# Mutating a helical minibinder against an NTP transferase domain

The target is an NTP transferase domain-containing protein from Acidobacteriota, and the sequence used may be a single domain of it. The site combines one face of a helix with nearby strands and loops.

Target sequence: MKTGLLLLSGGSGTRMGAPKHALAHPGGGSWGGHLVRVFAAVFPDGPVQVLGDPLPDHPDLPRLEDPREGPAVALRVWARADGPDVDRWWVAACDQVRWTPQRLTEWARIGEAADPEATHWVMALHGGHLQPLGGWLPDGFRPSLITSTTRSLMGLATALPHLAIPCDGPEWVDVDTPEERAEFEGGA

Starting binder, 68 residues: SLEESRERLRELRAELQGLIAKFLVRIEDYDGSEESRREIRDLLGQITETYQKYAAQAEEHERMAHNQ

Computed backbone of the complex, before any changes:
């Protein structure tokens, strides 16, 4: 299955005091750069599309501007743009810092087994909550995203064909505060 | 009524938990065969549907409680 990375690098980072995509990762480079390297380790020929700010360690990646009106609006901007011919996109947020190549390999295997034709937004169900980000978004959903008027990411995602997959891995725990960052870095 | 809605939410949560438990057993036994793949897809379809019913009922319950 042909797979791309759609990396959401928009956001103020107000609670962190700096933009999350540019924060230093314990494994080297930026938080956004970590996700690019994890993706490339699993999908070496997969295209990467940044949506938002350029990454300091990968400044030349293809990029679309984020209007700063939330992830649902950002995905509509992406859906209107021309892009590579892939079957599905890993839709990742920079605060999902705990991804590893091993965990992404397993997630890709599960997503393909559950949705071999890329006709569903495959989402984690983690801690009783559905998570569209980190999921597998079909490229064929672009027309539906373009015509949607929903401003809520959850409202957008659940209005489309989707599958909820129970997940319990650490990769689904976001880092949103300085306290959470300290915990992440202390355990890394 | 709020009591009926509360009971419905309890039923849906219990159903969802049961489906998740079955999925966790099946994913441990997953062998890549078409049979195994079909079983996983059936469970995920049921999990997805049950979660959607629960989420819709929870939203309606909150509306009822707010309007009381």
């Amino acid at each position: 299955m042909k797979t791309g990375l759609l990396l959401l690098s928009g956001g103020s980072g107000t609670r962190m005091g700096a933009p999350k995509h540019a924060l230093a990762h314990p494994g080297g480079g930026s938080w956004g750069g970590h996700l690019v390297r994890v993706f490339a380790a699993v999908f070496p020929d997969g295209p990467v599309q940044v949506l938002g700010d350029p990454l300091p360690d990968h400044p030349d990646l293809p990029r679309l501007e984020d209007p700063r009106e939330g992830p649902a609006v950002a995905l509509r901007v992406w859906a209107r743009a021309d892009g590579p011919d892939v079957d599905r996109w890993w839709v990742a947020a920079c605060d999902q810092v705990r991804w590893t190549p091993q965990r992404l390999t397993e997630w890709a295997r599960i997503g393909e087994a559950a949705d071999p034709e890329a006709t569903h937004w495959v989402m984690a169900l983690h801690g009783g909550h559905l998570q569209p980000l980190g999921g597998w978004l079909p490229d064929g959903f672009r027309p539906s995203l373009i015509t949607s008027t929903t401003r809520s990411l959850m409202g957008l995602a659940t209005a489309l064909p989707h599958l909820a997959i129970p997940c319990d891995g650490p990769e689904w725990v976001d880092v949103d505060t300085p306290e959470e960052r300290a915990e992440f870095e202390g355990g890394a | 009524s709020l009591e009926e809605s509360r009971e419905r939410l309890r039923e849906l949560r219990a159903e969802l938990q049961g489906l998740i438990a079955k999925f966790l057993v099946r994913i441990e036994d997953y062998d890549g065969s078409e049979e195994s793949r079909r079983e996983i897809r059936d469970l995920l379809g049921q999990i997805t549907e049950t979660y959607q019913k629960y989420a819709a009922q929870a939203e309606e319950h909150e509306r009822m409680a707010h309007n009381q």

The binder uses two helices and their connecting loop to cover target residues A113 and A114, the strand from H162 to P166, and the leucines L125 and L130. All structures and outcomes here come from computation, not measurement. Each step mutates the best design so far, called the reference, and is compared with it.

## Step 1: F23V

F23, in the binder's first helix, rests against target I165 and P166. If F23V is applied, binding is predicted to go down. The variant has no reliable pose, but valine is probably too short to cover the nonpolar surface that the ring reaches. F23 stays.

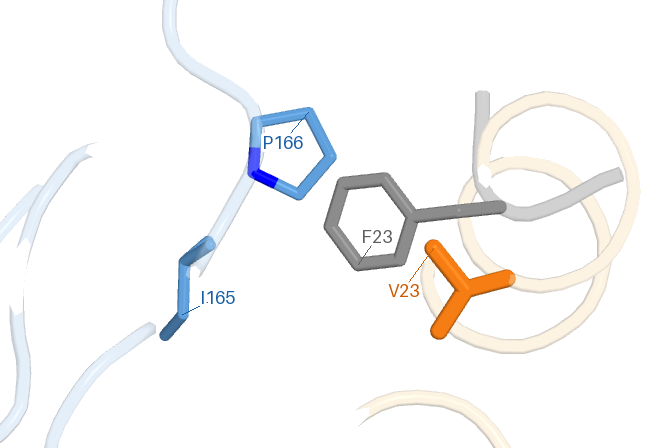
F23V beside target I165 and P166, with the old side chain in gray, the new one in orange and target residues in blue. Only one of the repeated predictions is pictured each time, with dashes for its possible hydrogen bonds; the discussion ignores those that don't recur across predictions.

## Step 2: F23K/R37I/L44D/Q52S

Binder F23 contacts target I165 and P166. In the second helix, R37 meets target A113, L44 meets A114 and I165, and Q52 grazes T158 and H162. Following F23K/R37I/L44D/Q52S, the target is expected to be bound far worse than by the reference. No convincing pose emerges, and the set is dropped. Placing two charges against a nonpolar patch is a plausible cause, though the four effects cannot be separated.

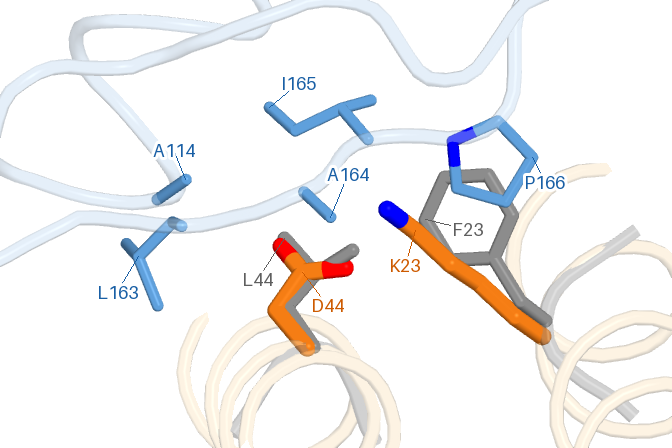
L44D and F23K laid onto the earlier design's pose, near target A114 and L163 to P166.

## Step 3: I27L

I27, in the binder's first helix, has no consistent contact with the target. If we introduce I27L, we see tighter predicted binding. Leucine makes no consistent contact in this model either, so the contacts do not explain the gain. I27L enters the reference.

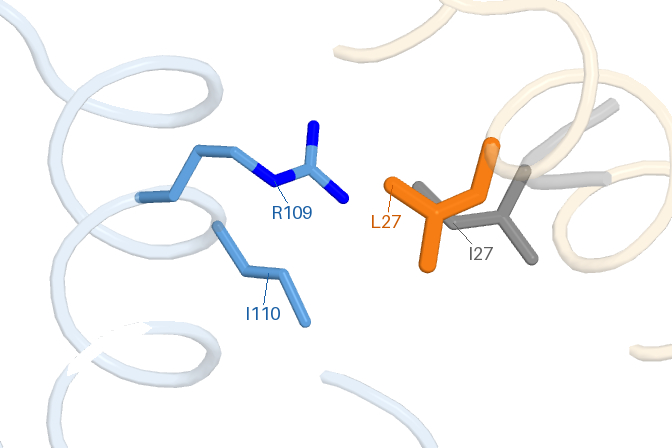
I27L near target R109 and I110.

## Step 4: T48S

T48, in the binder's second helix, lies against target H162 and hydrogen-bonds to the backbone of A164. With T48S applied, predicted binding falls sharply. The pose becomes uncertain. Serine keeps the hydroxyl but lacks the methyl group, which may both supply packing and hold the hydroxyl in position. T48 stays.

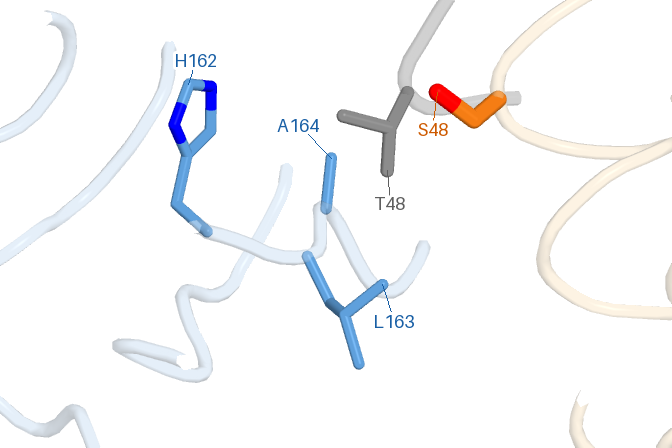
T48S beside target H162, L163 and A164.

## Step 5: T48V

T48V swaps the hydroxyl for a methyl in the same binder threonine, the one touching target H162 and A164. Following this mutation, the target is predicted to be bound far worse than by the reference. Again there is no dependable pose. Valine has threonine's shape but cannot hydrogen-bond through its side chain, so together with step 4 this suggests that both shape and hydroxyl matter. T48 is retained.

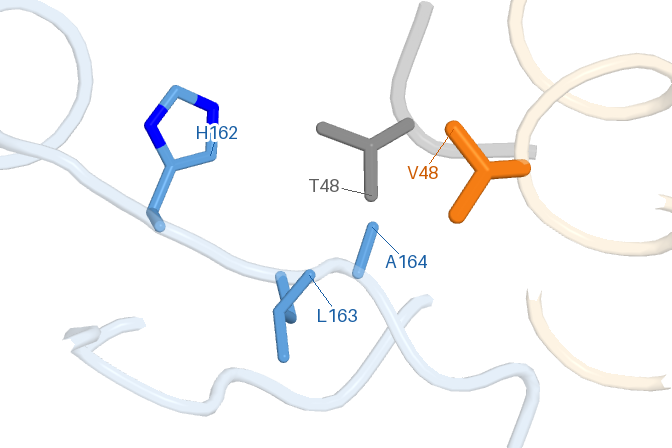
T48V beside target H162, L163 and A164.

## Step 6: G45R

G45, in the binder's second helix, only brushes target L163. If we introduce G45R, modelled binding holds about steady. The arginine finds no lasting partner and probably extends into solvent. It is not adopted.

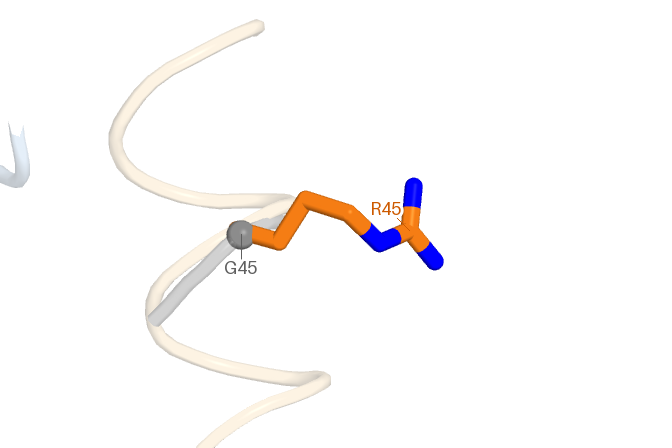
G45R, with no target residue close enough to be drawn.

## Step 7: Y51H

Y51, in the binder's second helix, sits on target L125 and L130. If Y51H is applied, binding is predicted to go up. Histidine keeps both leucine contacts, while binder R37 loses its packing on target A113 and binder Q52 loses a hydrogen bond to target H162. The smaller ring may fit the leucines more comfortably, but the contacts alone do not account for the gain. Y51H is carried forward.

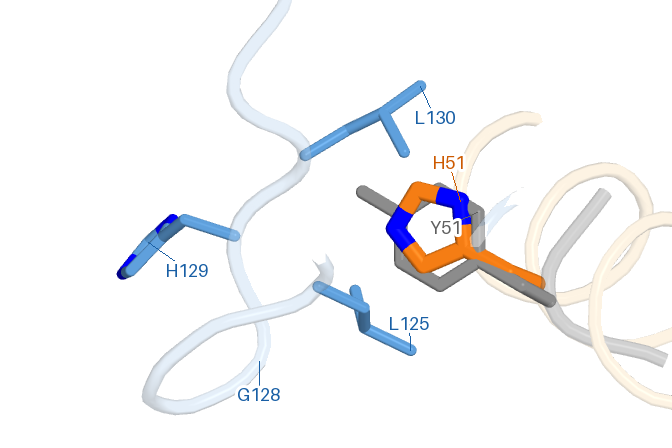
Y51H near target L125, G128, H129 and L130.

## Step 8: L44A

Binder L44 presses on target A114 and I165. Following L44A, the target is expected to be bound better than by the reference. Alanine only skims target A114 and L163 to I165, and binder Q52 stops packing on H162. However, binder I40 now reaches target A113 and A114, and binder I47 reaches A164. Removing bulk probably lets the second helix settle closer. L44A joins the reference.

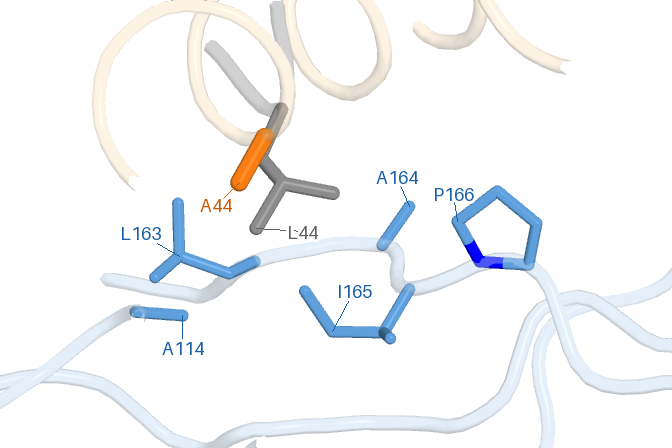
L44A near target A114 and L163 to P166.

## Step 9: E49A

E49, in the binder's second helix, has no regular partner on the target. If we introduce E49A, predicted binding is about the same. Alanine has no partner either, so this charge seems to matter little to the interface. The reference is unchanged.

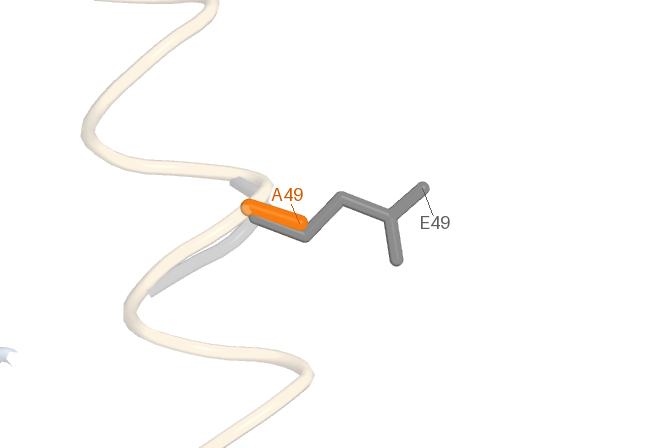
E49A, with no target residue close enough to be drawn.

## Step 10: F23Y

F23Y adds a hydroxyl to the binder ring that covers target I165 and P166. With it applied, computed binding goes down. Tyrosine keeps P166 but loses I165, and renewed packing of binder Q52 on target H162 does not compensate. The polar tip may push the ring off its nonpolar seat. F23 stays.

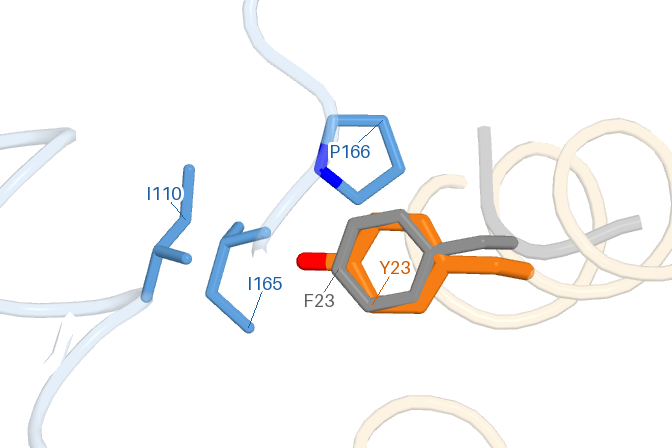
F23Y near target I110, I165 and P166.

## Step 11: T48M

Binder T48 now touches target H162 and L163 and still hydrogen-bonds to the A164 backbone. Following T48M, the target is predicted to be bound far worse than by the reference. The variant cannot be placed with confidence. Methionine is longer and has no hydroxyl, and like serine and valine it probably misses the combination of close fit and hydrogen bonding that threonine offers. It is discarded.

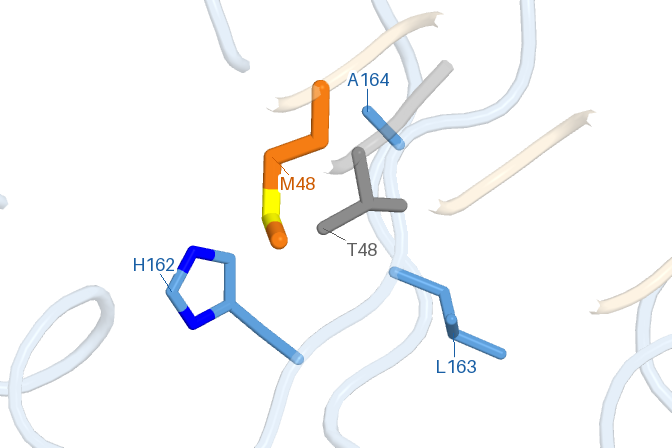
T48M beside target H162, L163 and A164.

## Step 12: F23Y/I40V/R41Y/H51N

Binder F23 contacts target I165 and P166, I40 contacts A113 and A114, R41 contacts A114 and P116, and H51 contacts L125 and L130. If we introduce F23Y/I40V/R41Y/H51N, we see much looser predicted binding. No trustworthy pose remains, and the set is dropped. F23Y alone is less damaging in step 10, so the other mutations probably add to the loss, in unknown shares.

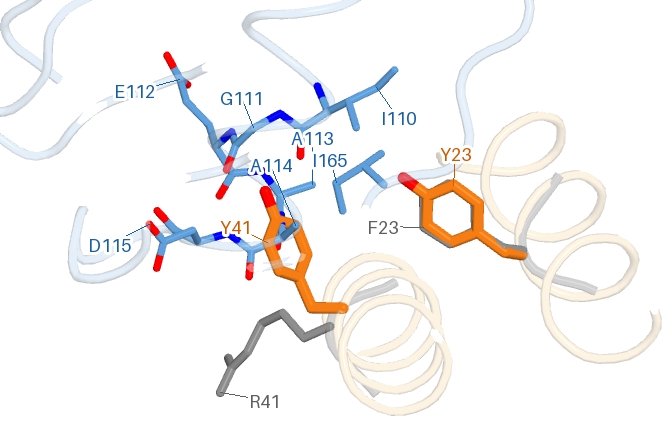
R41Y and F23Y laid onto the earlier design's pose, near target I110 to D115 and I165.

## Step 13: E7K

E7, early in the binder's first helix, does not engage the target. If E7K is applied, binding is expected to stay roughly flat. Lysine is also out of contact, so the charge reversal is probably too remote to matter. E7 stays.

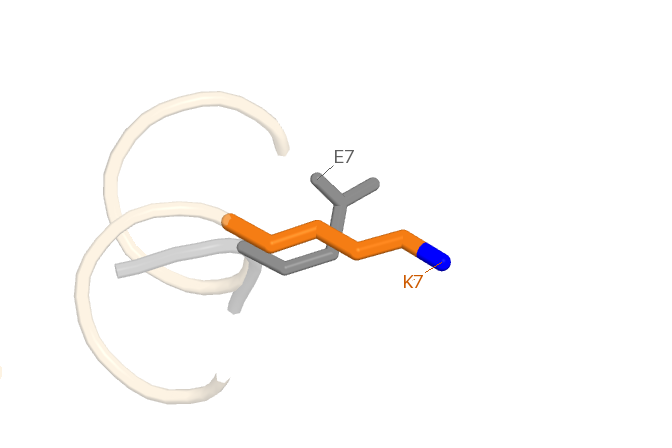
E7K, with no target residue close enough to be drawn.

## Step 14: L24I

L24, in the binder's first helix, lightly touches target P166. Following L24I, the target is predicted to be bound about as well as by the reference. Isoleucine loses that touch, which apparently contributes little. The mutation is not kept.

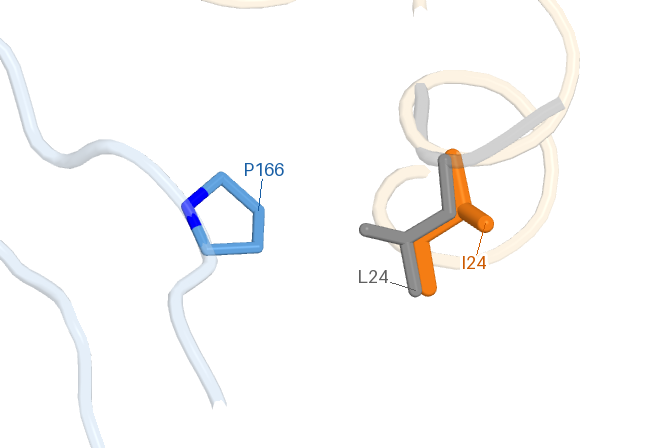
L24I near target P166.

## Step 15: L27I

Binder L27 leans on target I110 in the current reference, and L27I restores the starting residue. If we introduce it, modelled binding is about steady. Isoleucine keeps the I110 contact, and its backbone hydrogen-bonds to target R109. Binder R37 also gains packing on target P116, and binder Q52 a hydrogen bond to H162. The added contacts bring no clear benefit, and the advantage of leucine in step 3 may depend on the surrounding sequence. L27 stays.

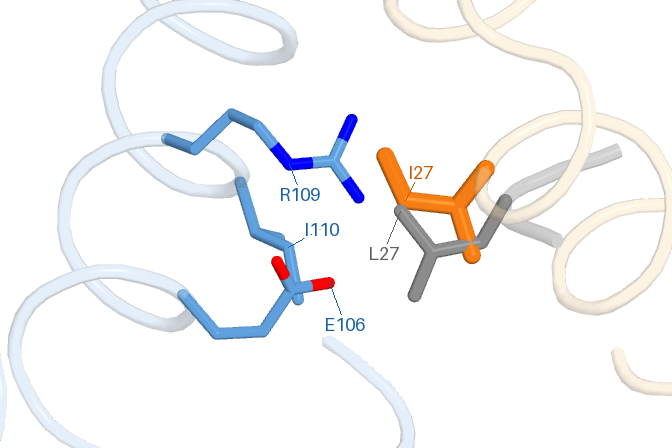
L27I near target E106, R109 and I110.

## Step 16: F23V

Binder F23 still spans target I165 and P166, now in a reference carrying I27L/L44A/Y51H. If F23V is applied here, predicted binding goes down. Valine holds P166 but loses I165, despite new packing of binder L24 on target P166 and binder A44 on L163. Tyrosine loses the same contact, which suggests that phenylalanine's value lies in covering both residues. F23 is retained.

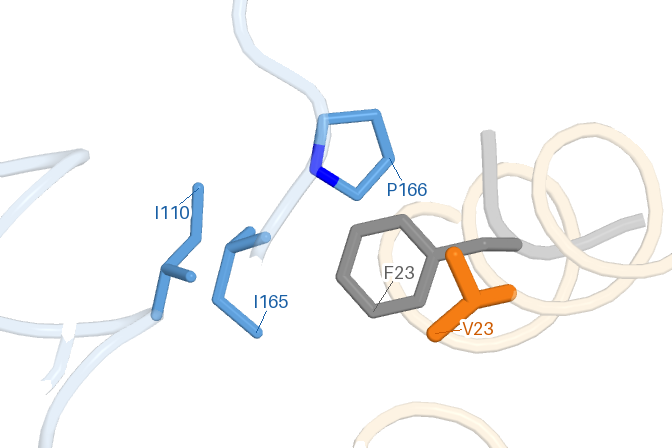
F23V near target I110, I165 and P166.

## Step 17: L24H/G45I/E49A/A55V

Binder L24 grazes target P166 and G45 grazes L163, while E49 and A55, both in the second helix, make no stable contact. Following L24H/G45I/E49A/A55V, the target is expected to be bound better than by the reference. H24 packs against P166, I45 still only brushes L163, and A49 and V55 stay out of contact. Binder R41 gains a hydrogen bond to the target's A114 backbone and a salt bridge with D115. The ring on proline and the arginine's new bonds could both help, but no single mutation can be credited, and E49A alone is neutral in step 9. All four are carried forward.

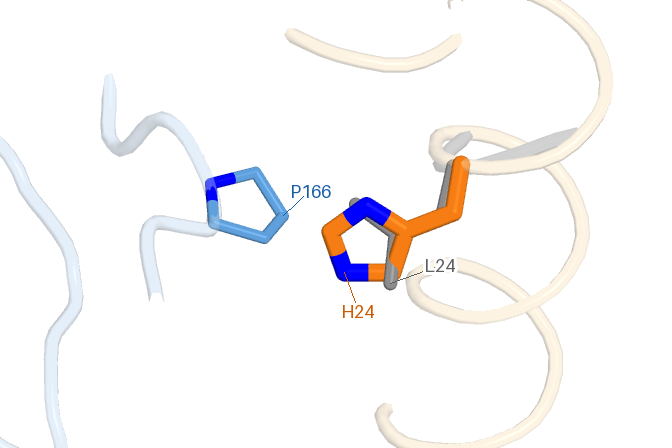
L24H beside target P166.

## Step 18: A44N

Binder A44 sits in light contact with target A114 and L163 to I165. If we introduce A44N, we see looser predicted binding. Asparagine hydrogen-bonds to the target's A164 backbone and packs on I165, but three other packing contacts disappear: binder H24 with target P166, R41 with A114, and I47 with A164. Like leucine, the larger side chain probably holds its neighbours away from the surface. A44 stays.

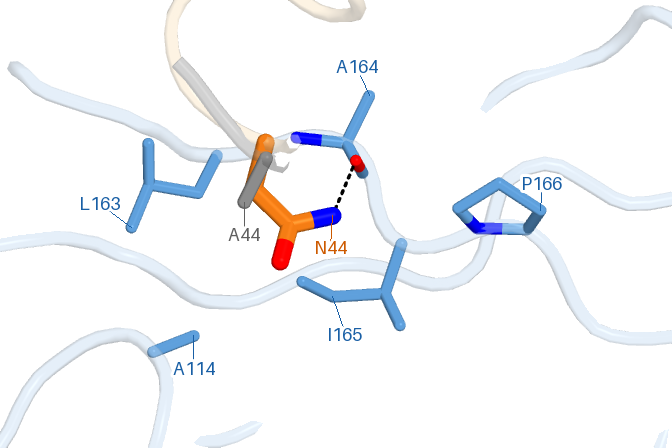
A44N near target A114 and L163 to P166.

## The final design

The best design is the one from step 17, which carries L24H/I27L/L44A/G45I/E49A/Y51H/A55V. It is predicted to bind far better than the start, with a confidently modelled interface.

Final binder: SLEESRERLRELRAELQGLIAKFHVRLEDYDGSEESRREIRDLAIQITATHQKYVAQAEEHERMAHNQ

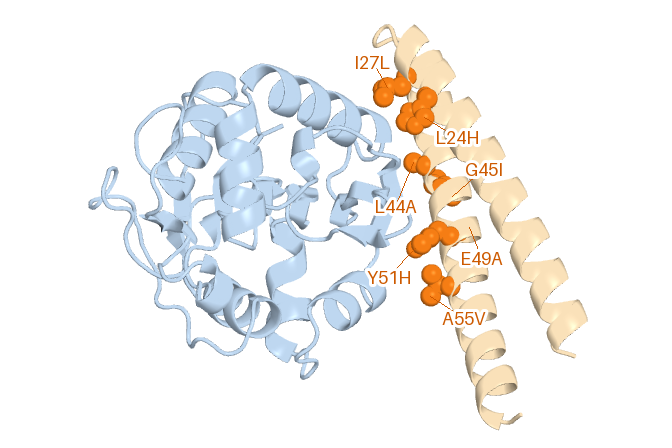
The whole final complex, with the target in pale blue, the binder in pale orange and side chains that differ from the start as orange spheres.

## What this target wants

Along the target's H162 to P166 strand, the predictions favor threonine at binder position 48, where it both packs and hydrogen-bonds to the backbone. Serine, valine and methionine all carry large predicted losses. They also favor phenylalanine at 23, over valine or tyrosine, to cover target I165 and P166. Binder I20, H24 and I47 complete the packing around that proline.

At binder position 44 they favor a small side chain, with alanine ahead of leucine and asparagine. At 51, histidine is preferred to tyrosine against target L125 and L130. On the target's helix, either leucine or isoleucine at binder position 27 serves against I110. Binder Y30, R37 and I40 cover target A113, while I40 and R41 meet A114 and R41 pairs with D115, although none of these four binder residues is tested alone.

The predictions argue against bulk at 44, even when it adds a hydrogen bond, and, less certainly, against charges facing target I165. Single mutations at binder positions 7, 45 and 49, which have little or no target contact, leave predicted binding about the same.